# Swapping residues in a nanobody against Rof

The target is the transcriptional antiterminator Rof from Gammaproteobacteria.

Target sequence: MSSNDYQPISCDLHSEYELLAMHRKPVTVQYLDDQGAEQHFQGIIKDLVTRDGAEYMQLEGEDGTLEVRLDRIERVRKH

Starting nanobody, numbered sequentially along the chain: QVQLVESGGGLVQAGGSLRLACIASGRTSSIAAMAWFRQAPGKEREFVAAITVLVGSTYYGESVKGRFTISRDNAKNTVYLQMNRLKPEDTAVYFCAAREELIRHSFRPEDFDFWGQGTQVTVSS

All structures and effects here come from computation, not from experiment.

## Design 1: p.Asp111Asn

Predicted binding with p.Asp111Asn worsens. The swap removes a negative charge from the binder's CDR3 while keeping nearly the same shape. Neither version settles into a reliable position on Rof, so contacts can't explain the drop. The starting sequence remains the template, the best design so far.

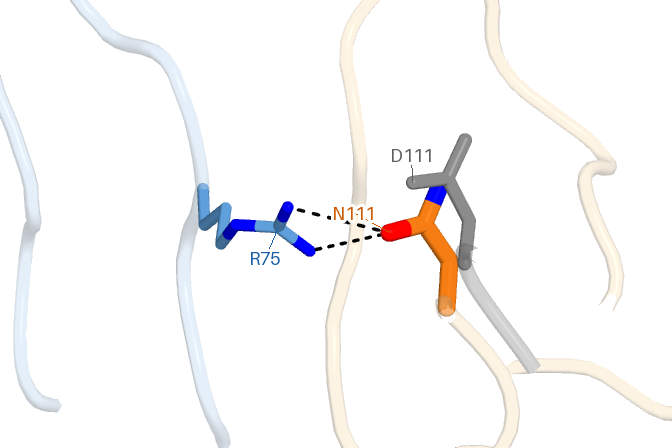
Binder swap p.Asp111Asn with Rof Arg75, showing the old side chain in gray, the new one in orange and target residues in blue. Each close-up shows one of several predicted models, with close polar atoms joined by dashes; the text goes by what most predictions agree on, which may be fewer bonds.

## Design 2: p.Leu102Gly

Should p.Leu102Gly be made, recognition of the target is expected to deteriorate. Glycine strips a hydrophobic side chain from CDR3 and makes the backbone more flexible. Either could hurt, but with both complexes uncertain, that is only a guess. Leu102 stays.

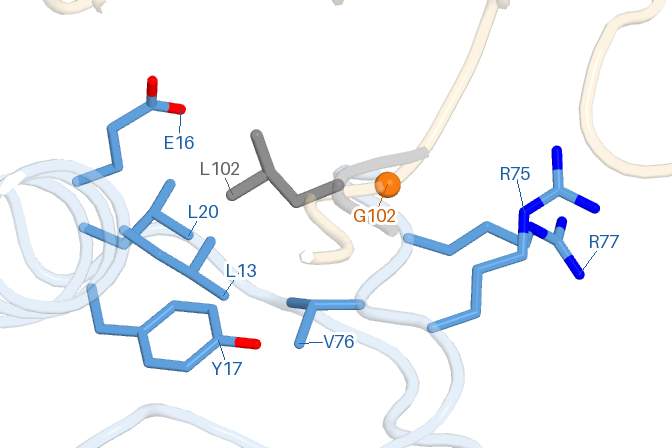
Binder swap p.Leu102Gly with Rof Leu13, Glu16, Tyr17, Leu20 and Val76.

## Design 3: p.Leu54Phe

In the p.Leu54Phe variant, modelled recognition of the target is about the same. This CDR2 position stays hydrophobic but becomes larger and aromatic. There is no trustworthy docking before or after, so the tie says little about what fits here, and the swap isn't kept.

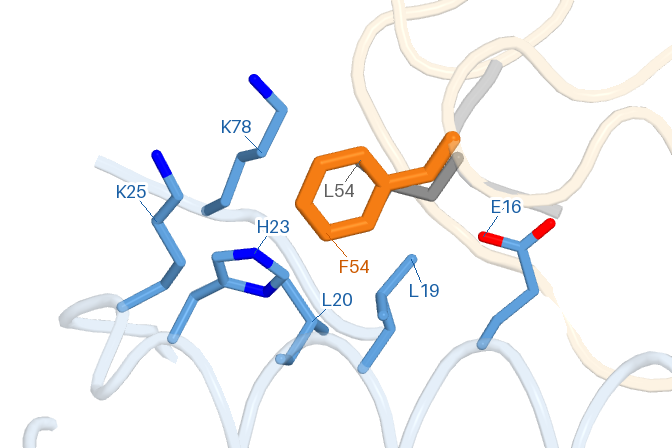
Binder swap p.Leu54Phe with Rof Glu16, Leu19, Leu20 and His23.

## Design 4: p.Gly56Arg + p.Glu100Asp + p.Arg104Ser

Computed binding with p.Gly56Arg + p.Glu100Asp + p.Arg104Ser worsens. CDR2 gains a positive charge, while CDR3 loses one and has an acidic side chain shortened. The binder's placement is still unresolved, and the three effects can't be separated. The template is unchanged.

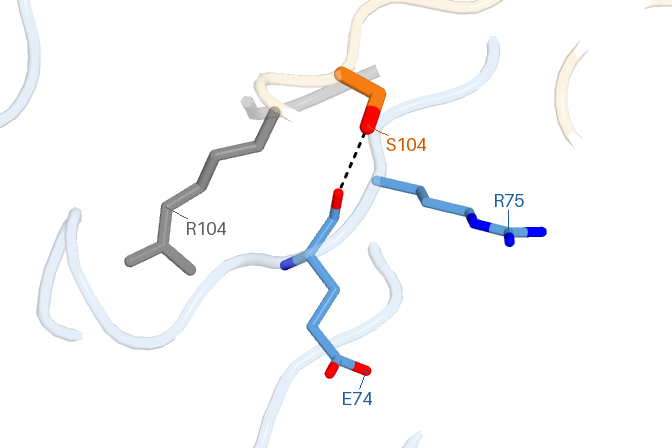
Binder swap p.Arg104Ser with Rof Glu74 and Arg75, the old binder overlaid on the new pose.

## Design 5: p.Leu102Ile

Should p.Leu102Ile be made, recognition of the target is predicted to improve greatly. A well-defined complex now appears. The binder's Ile102 rests against Glu16 and Leu20 on a Rof helix, and its backbone hydrogen-bonds to the backbone of Val76 on a Rof strand.

Leucine and isoleucine are isomers, so the difference is shape. Isoleucine branches at the beta carbon and favors an extended backbone, which plausibly helps CDR3 pair with the strand while the side chain reaches the helix. Glycine would offer neither that preference nor the packing. This becomes the template.

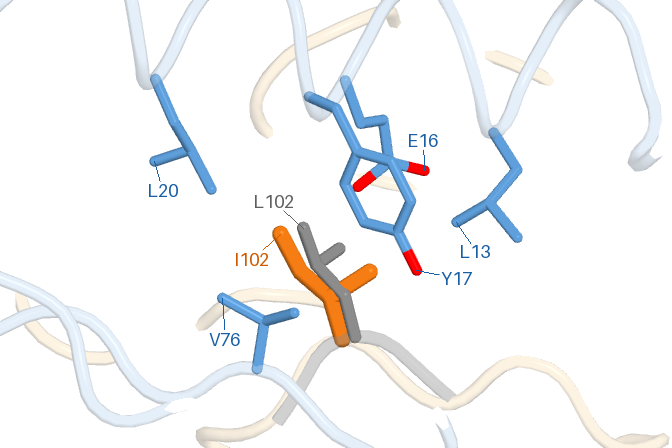
Binder swap p.Leu102Ile with Rof Leu13, Glu16, Tyr17, Leu20 and Val76.

## Design 6: p.Ile103Tyr

In the p.Ile103Tyr variant, predicted recognition is much poorer. The template's Ile103, in CDR3, lies against Rof Arg75, and with tyrosine the complex loses its definition. A compact, beta-branched residue may suit both the arginine's aliphatic stem and the neighboring strand pairing better than a long aromatic one. Ile103 stays.

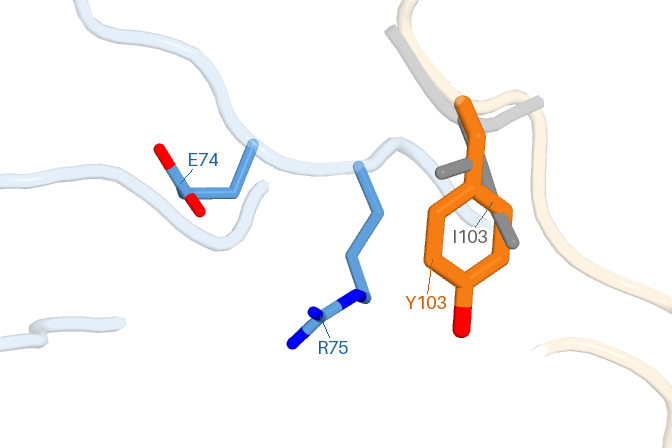
Binder swap p.Ile103Tyr with Rof Glu74 and Arg75.

## Design 7: p.His105Leu

Modelled binding with p.His105Leu worsens sharply. The binder's His105 has no consistent contact with Rof, yet the leucine version can't be placed reliably. The contacts don't explain this, though histidine may help shape CDR3. The swap is dropped.

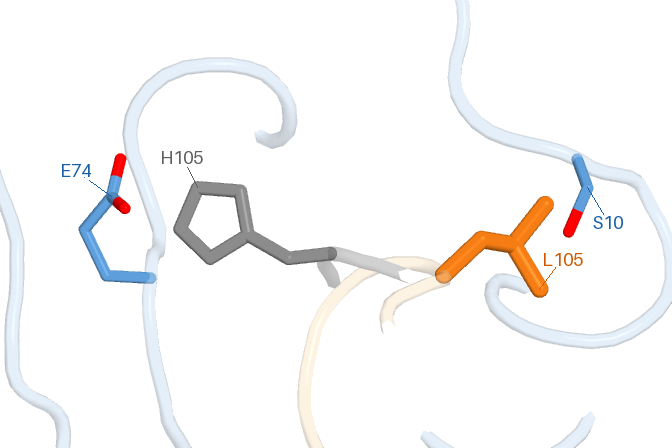
Binder swap p.His105Leu with Rof Ser10 and Glu74, the variant overlaid on the earlier design's pose.

## Design 8: p.Leu54Val

Should p.Leu54Val be made, computed recognition will deteriorate a lot. Leu54 in CDR2 meets both Leu19 and Leu20 on the Rof helix, whereas valine reaches only Leu19. The shorter side chain probably leaves part of this hydrophobic patch uncovered. A need for reach is compatible with the earlier phenylalanine tie, although that was tested on a poorly defined complex. Leu54 is retained.

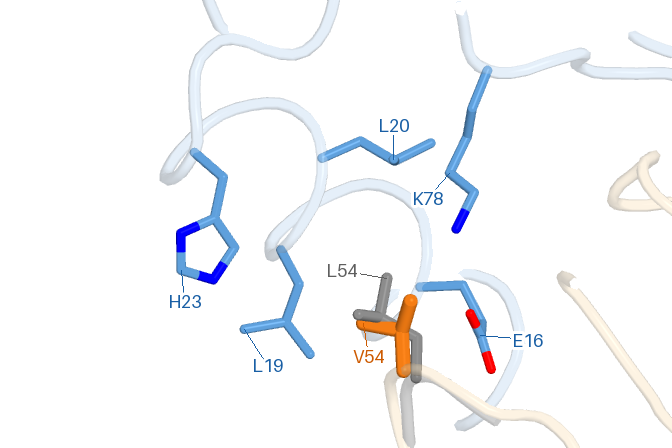
Binder swap p.Leu54Val with Rof Glu16, Leu19, Leu20 and His23.

## Design 9: p.Val55Lys + p.Ser57Arg + p.Arg104Ile

In the p.Val55Lys + p.Ser57Arg + p.Arg104Ile variant, predicted recognition is far poorer. In the template's CDR2, Val55 touches Rof Ser15 and Glu16, and Ser57 sits against Rof Asp12 and hydrogen-bonds to it. In CDR3, Arg104 contacts Rof Ile9, Leu13 and Asp71, with a backbone-to-backbone hydrogen bond to Glu74.

The variant has no dependable binding mode. Positive charges facing an acidic helix look attractive on paper, but lysine and arginine may be too long for spots where small residues already touch. The swap at 104 could equally be responsible. None is kept.

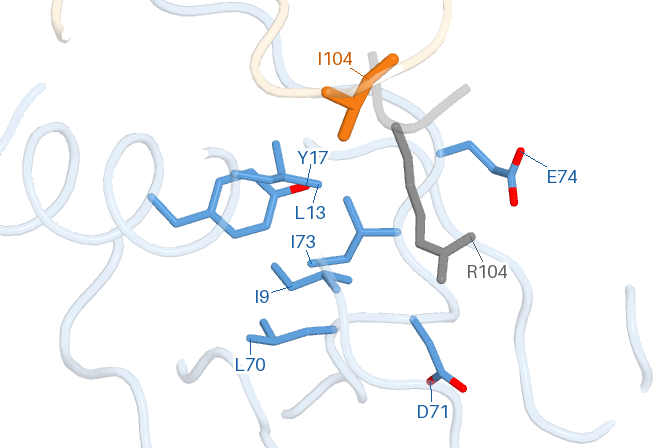
Binder swap p.Arg104Ile with Rof Ile9, Leu13, Asp71 and Glu74, the variant overlaid on the earlier design's pose.

## Design 10: p.Thr52His

Predicted binding with p.Thr52His worsens greatly. The binder's Thr52, in CDR2, nestles against Rof Glu16, and with histidine the docking becomes uncertain. The likely problem is a bulky ring where a small hydroxyl-bearing residue lies close to the helix. Thr52 stays.

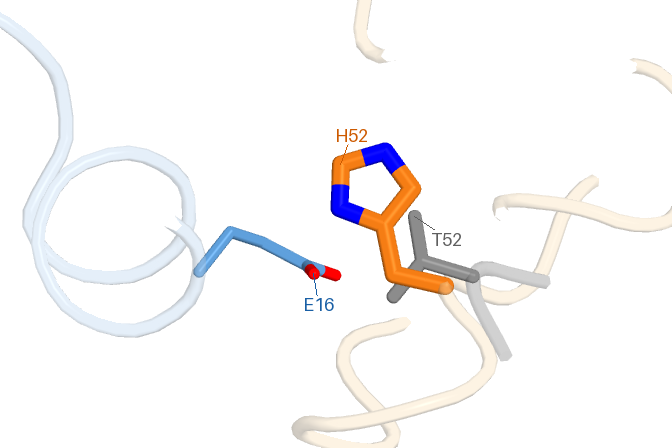
Binder swap p.Thr52His with Rof Glu16.

## Design 11: p.Arg104Tyr

Should p.Arg104Tyr be made, recognition is expected to deteriorate severely. The binder's Arg104 lies along Rof Ile9, Leu13 and Asp71 and bonds through its backbone to Glu74. Tyrosine leaves no credible arrangement. Arginine can bend along a surface, while a broad, rigid ring may not fit here. The template stands.

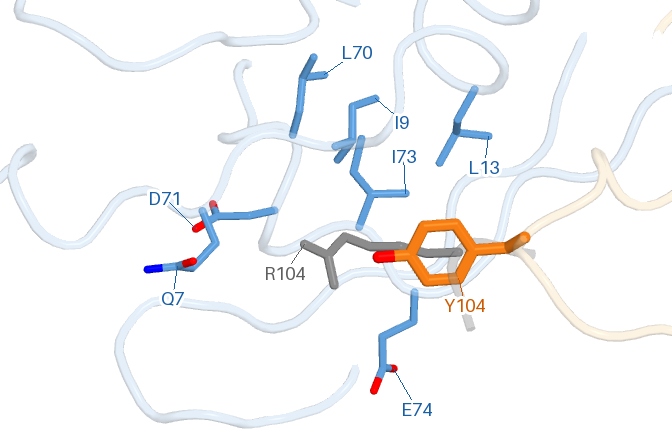
Binder swap p.Arg104Tyr with Rof Ile9, Leu13, Asp71 and Glu74.

## Design 12: p.Ile31Lys + p.Tyr59Met + p.Glu100Gly

In the p.Ile31Lys + p.Tyr59Met + p.Glu100Gly variant, modelled recognition is much poorer, and the binder's position becomes unclear. In the template, Ile31 in CDR1 only grazes Rof Lys78, and Tyr59 in CDR2 just brushes Rof Asp12. Glu100 in CDR3 forms a salt bridge with Rof Arg77.

Losing that bridge is the obvious suspect, but placing a lysine near the target's Lys78 could also hurt. The design can't distinguish these causes, and all three swaps are discarded.

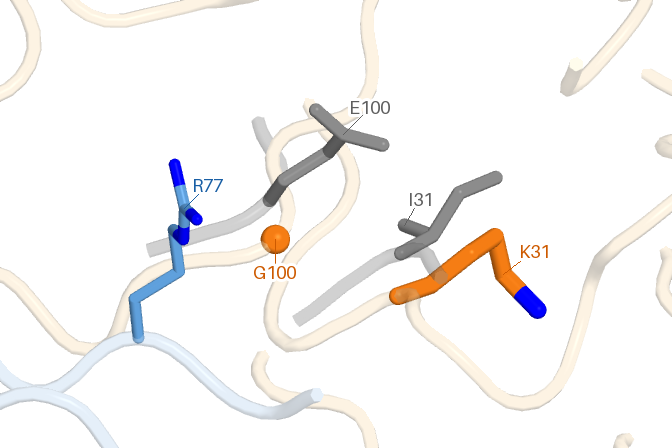
Binder swaps p.Glu100Gly and p.Ile31Lys with Rof Arg77.

## Design 13: p.Arg104Pro

Computed binding with p.Arg104Pro improves greatly. Of the binder arginine's contacts with Rof Ile9, Leu13, Asp71 and Glu74, proline keeps only the one with Leu13. It also has no backbone NH to donate a hydrogen bond.

The contacts alone therefore don't explain the gain. Proline's ring restricts the backbone, so it may hold CDR3 in a suitable shape while laying a small nonpolar surface against Leu13. Serine, isoleucine and tyrosine can't impose the same restraint. This is the new template, carrying Ile102 and Pro104.

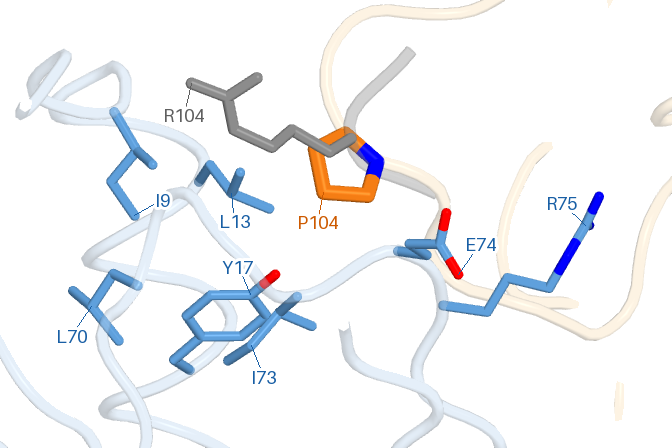
Binder swap p.Arg104Pro with Rof Ile9, Leu13, Tyr17 and Glu74.

## Design 14: p.Tyr59Ile + p.Glu101Gln + p.Pro104Val

Should p.Tyr59Ile + p.Glu101Gln + p.Pro104Val be made, predicted recognition will deteriorate steeply. The template's Glu101, in CDR3, lies against Rof Arg75 and Arg77 and forms salt bridges with both, which neutral glutamine can't do. Valine removes the ring that Pro104 sets against Rof Leu13, and the Tyr59 swap alters a marginal contact with Rof Asp12.

No convincing complex remains. Lost charge and lost rigidity are both plausible causes, but neither is isolated. The template is kept.

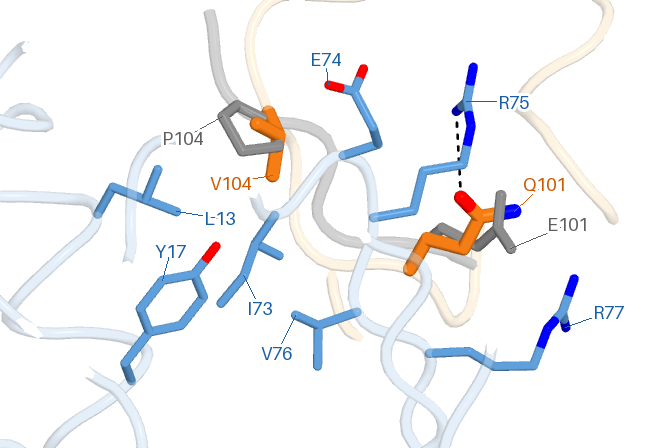
Binder swaps p.Glu101Gln and p.Pro104Val with Rof Leu13, Arg75, Val76 and Arg77.

## Design 15: p.Ile103Arg

In the p.Ile103Arg variant, computed recognition is far poorer. The binder's new arginine still lies against Rof Arg75, but now two positive charges sit close together. Elsewhere, the binder loses a hydrogen bond from Thr52 to Rof Glu16 and a salt bridge from Asp111 to Rof Arg75.

There are compensations: the binder's Arg108 is no longer close to Rof Arg75, Tyr59 gains a hydrogen bond to Rof Asp12, and Ile102 gains contact with Rof Leu20. They apparently aren't enough. Together with the tyrosine result, this suggests position 103 wants a compact, uncharged side chain, and Ile103 stays.

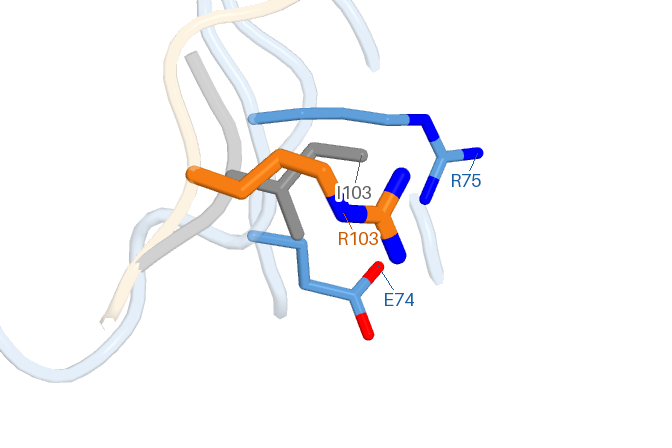
Binder swap p.Ile103Arg with Rof Glu74 and Arg75.

## Design 16: p.Pro104Trp

Modelled binding with p.Pro104Trp worsens drastically. The binder's Pro104 sits against Rof Leu13, while the tryptophan version finds no clear placement. Tryptophan frees the backbone and adds a large rigid ring, echoing the tyrosine tried here. Loop shape seems to matter more than extra hydrophobic surface. Pro104 remains.

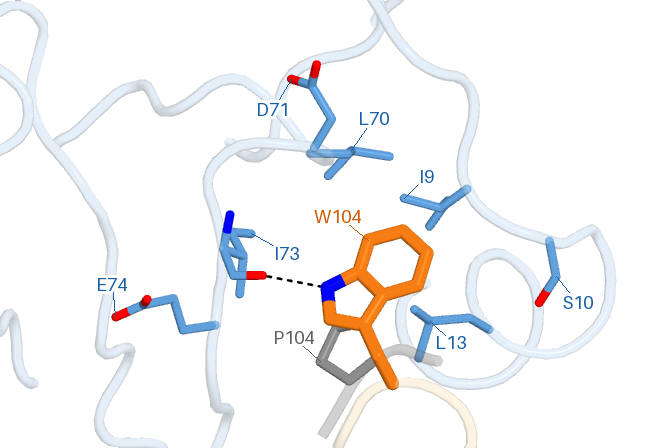
Binder swap p.Pro104Trp with Rof Ile9, Leu13, Asp71 and Glu74.

## Design 17: p.Gly56Asp + p.Glu101Asp + p.Glu110Ser

Should p.Gly56Asp + p.Glu101Asp + p.Glu110Ser be made, recognition is predicted to improve. The binder's Asp101 keeps glutamate's packing and salt bridges with Rof Arg75 and Arg77, using a shorter, less flexible side chain. Positions 56 in CDR2 and 110 in CDR3 make no lasting target contact before or after.

The binder also loses the hydrogen bond from Thr52 to Rof Glu16 and the salt bridge from Asp111 to Rof Arg75, so the contacts don't account for the gain. No single swap can take the credit, and all three are carried forward.

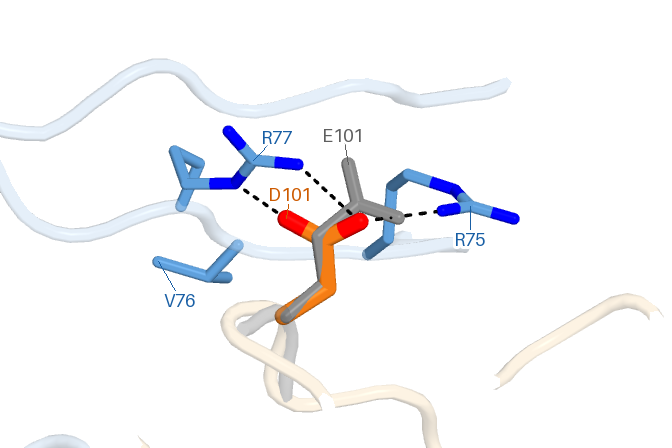
Binder swap p.Glu101Asp with Rof Arg75, Val76 and Arg77.

## The resulting nanobody

Design 17 is the best overall, carrying p.Gly56Asp + p.Glu101Asp + p.Leu102Ile + p.Arg104Pro + p.Glu110Ser. It is predicted to bind far better than the start, with a confidently modelled interface.

Final sequence: QVQLVESGGGLVQAGGSLRLACIASGRTSSIAAMAWFRQAPGKEREFVAAITVLVDSTYYGESVKGRFTISRDNAKNTVYLQMNRLKPEDTAVYFCAAREDIIPHSFRPSDFDFWGQGTQVTVSS

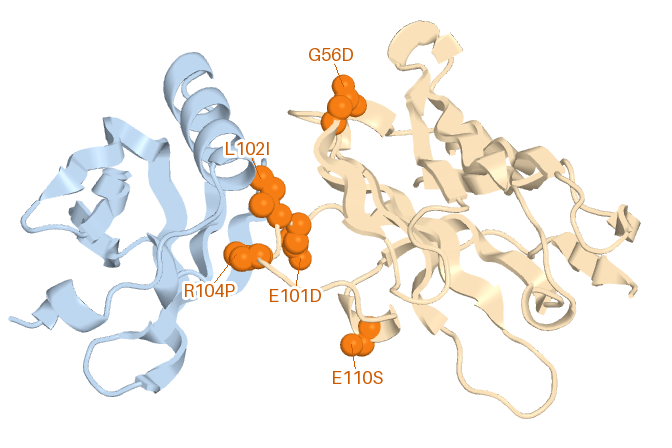
The whole final complex, with Rof in pale blue, the binder in pale orange and side chains that differ from the start as orange spheres.

## What Rof wants from a binder

The predictions favor a CDR3 that pairs with Rof's strand and matches its positive charges. That means acidic binder residues at 100, facing Arg77, and at 101, facing Arg75 and Arg77. Isoleucine at 102 touches the target's Glu16 and bonds through its backbone to Val76, isoleucine at 103 lies against Arg75, and proline at 104 meets Leu13. The two large gains come from shape changes at 102 and 104.

Along Rof's helix, the predictions favor small CDR2 residues: Thr52 against Glu16, Val55 against Asp12, Ser15 and Glu16, and Ser57 hydrogen-bonded to Asp12. Binder position 54 needs a hydrophobic side chain long enough to reach the target's Leu20. In CDR1, Ser29 adds a backbone hydrogen bond to Rof Lys78.

They argue against large aromatics at binder positions 103 and 104, a positive charge at 103, a ring at 52 and a shorter side chain at 54. Neutralizing 100 or 101 and putting long basic residues at 55 and 57 also look risky, though these appear only in combined swaps. His105 is worth keeping too, since replacing it with leucine is costly in the predictions even though it has no consistent contact with the target.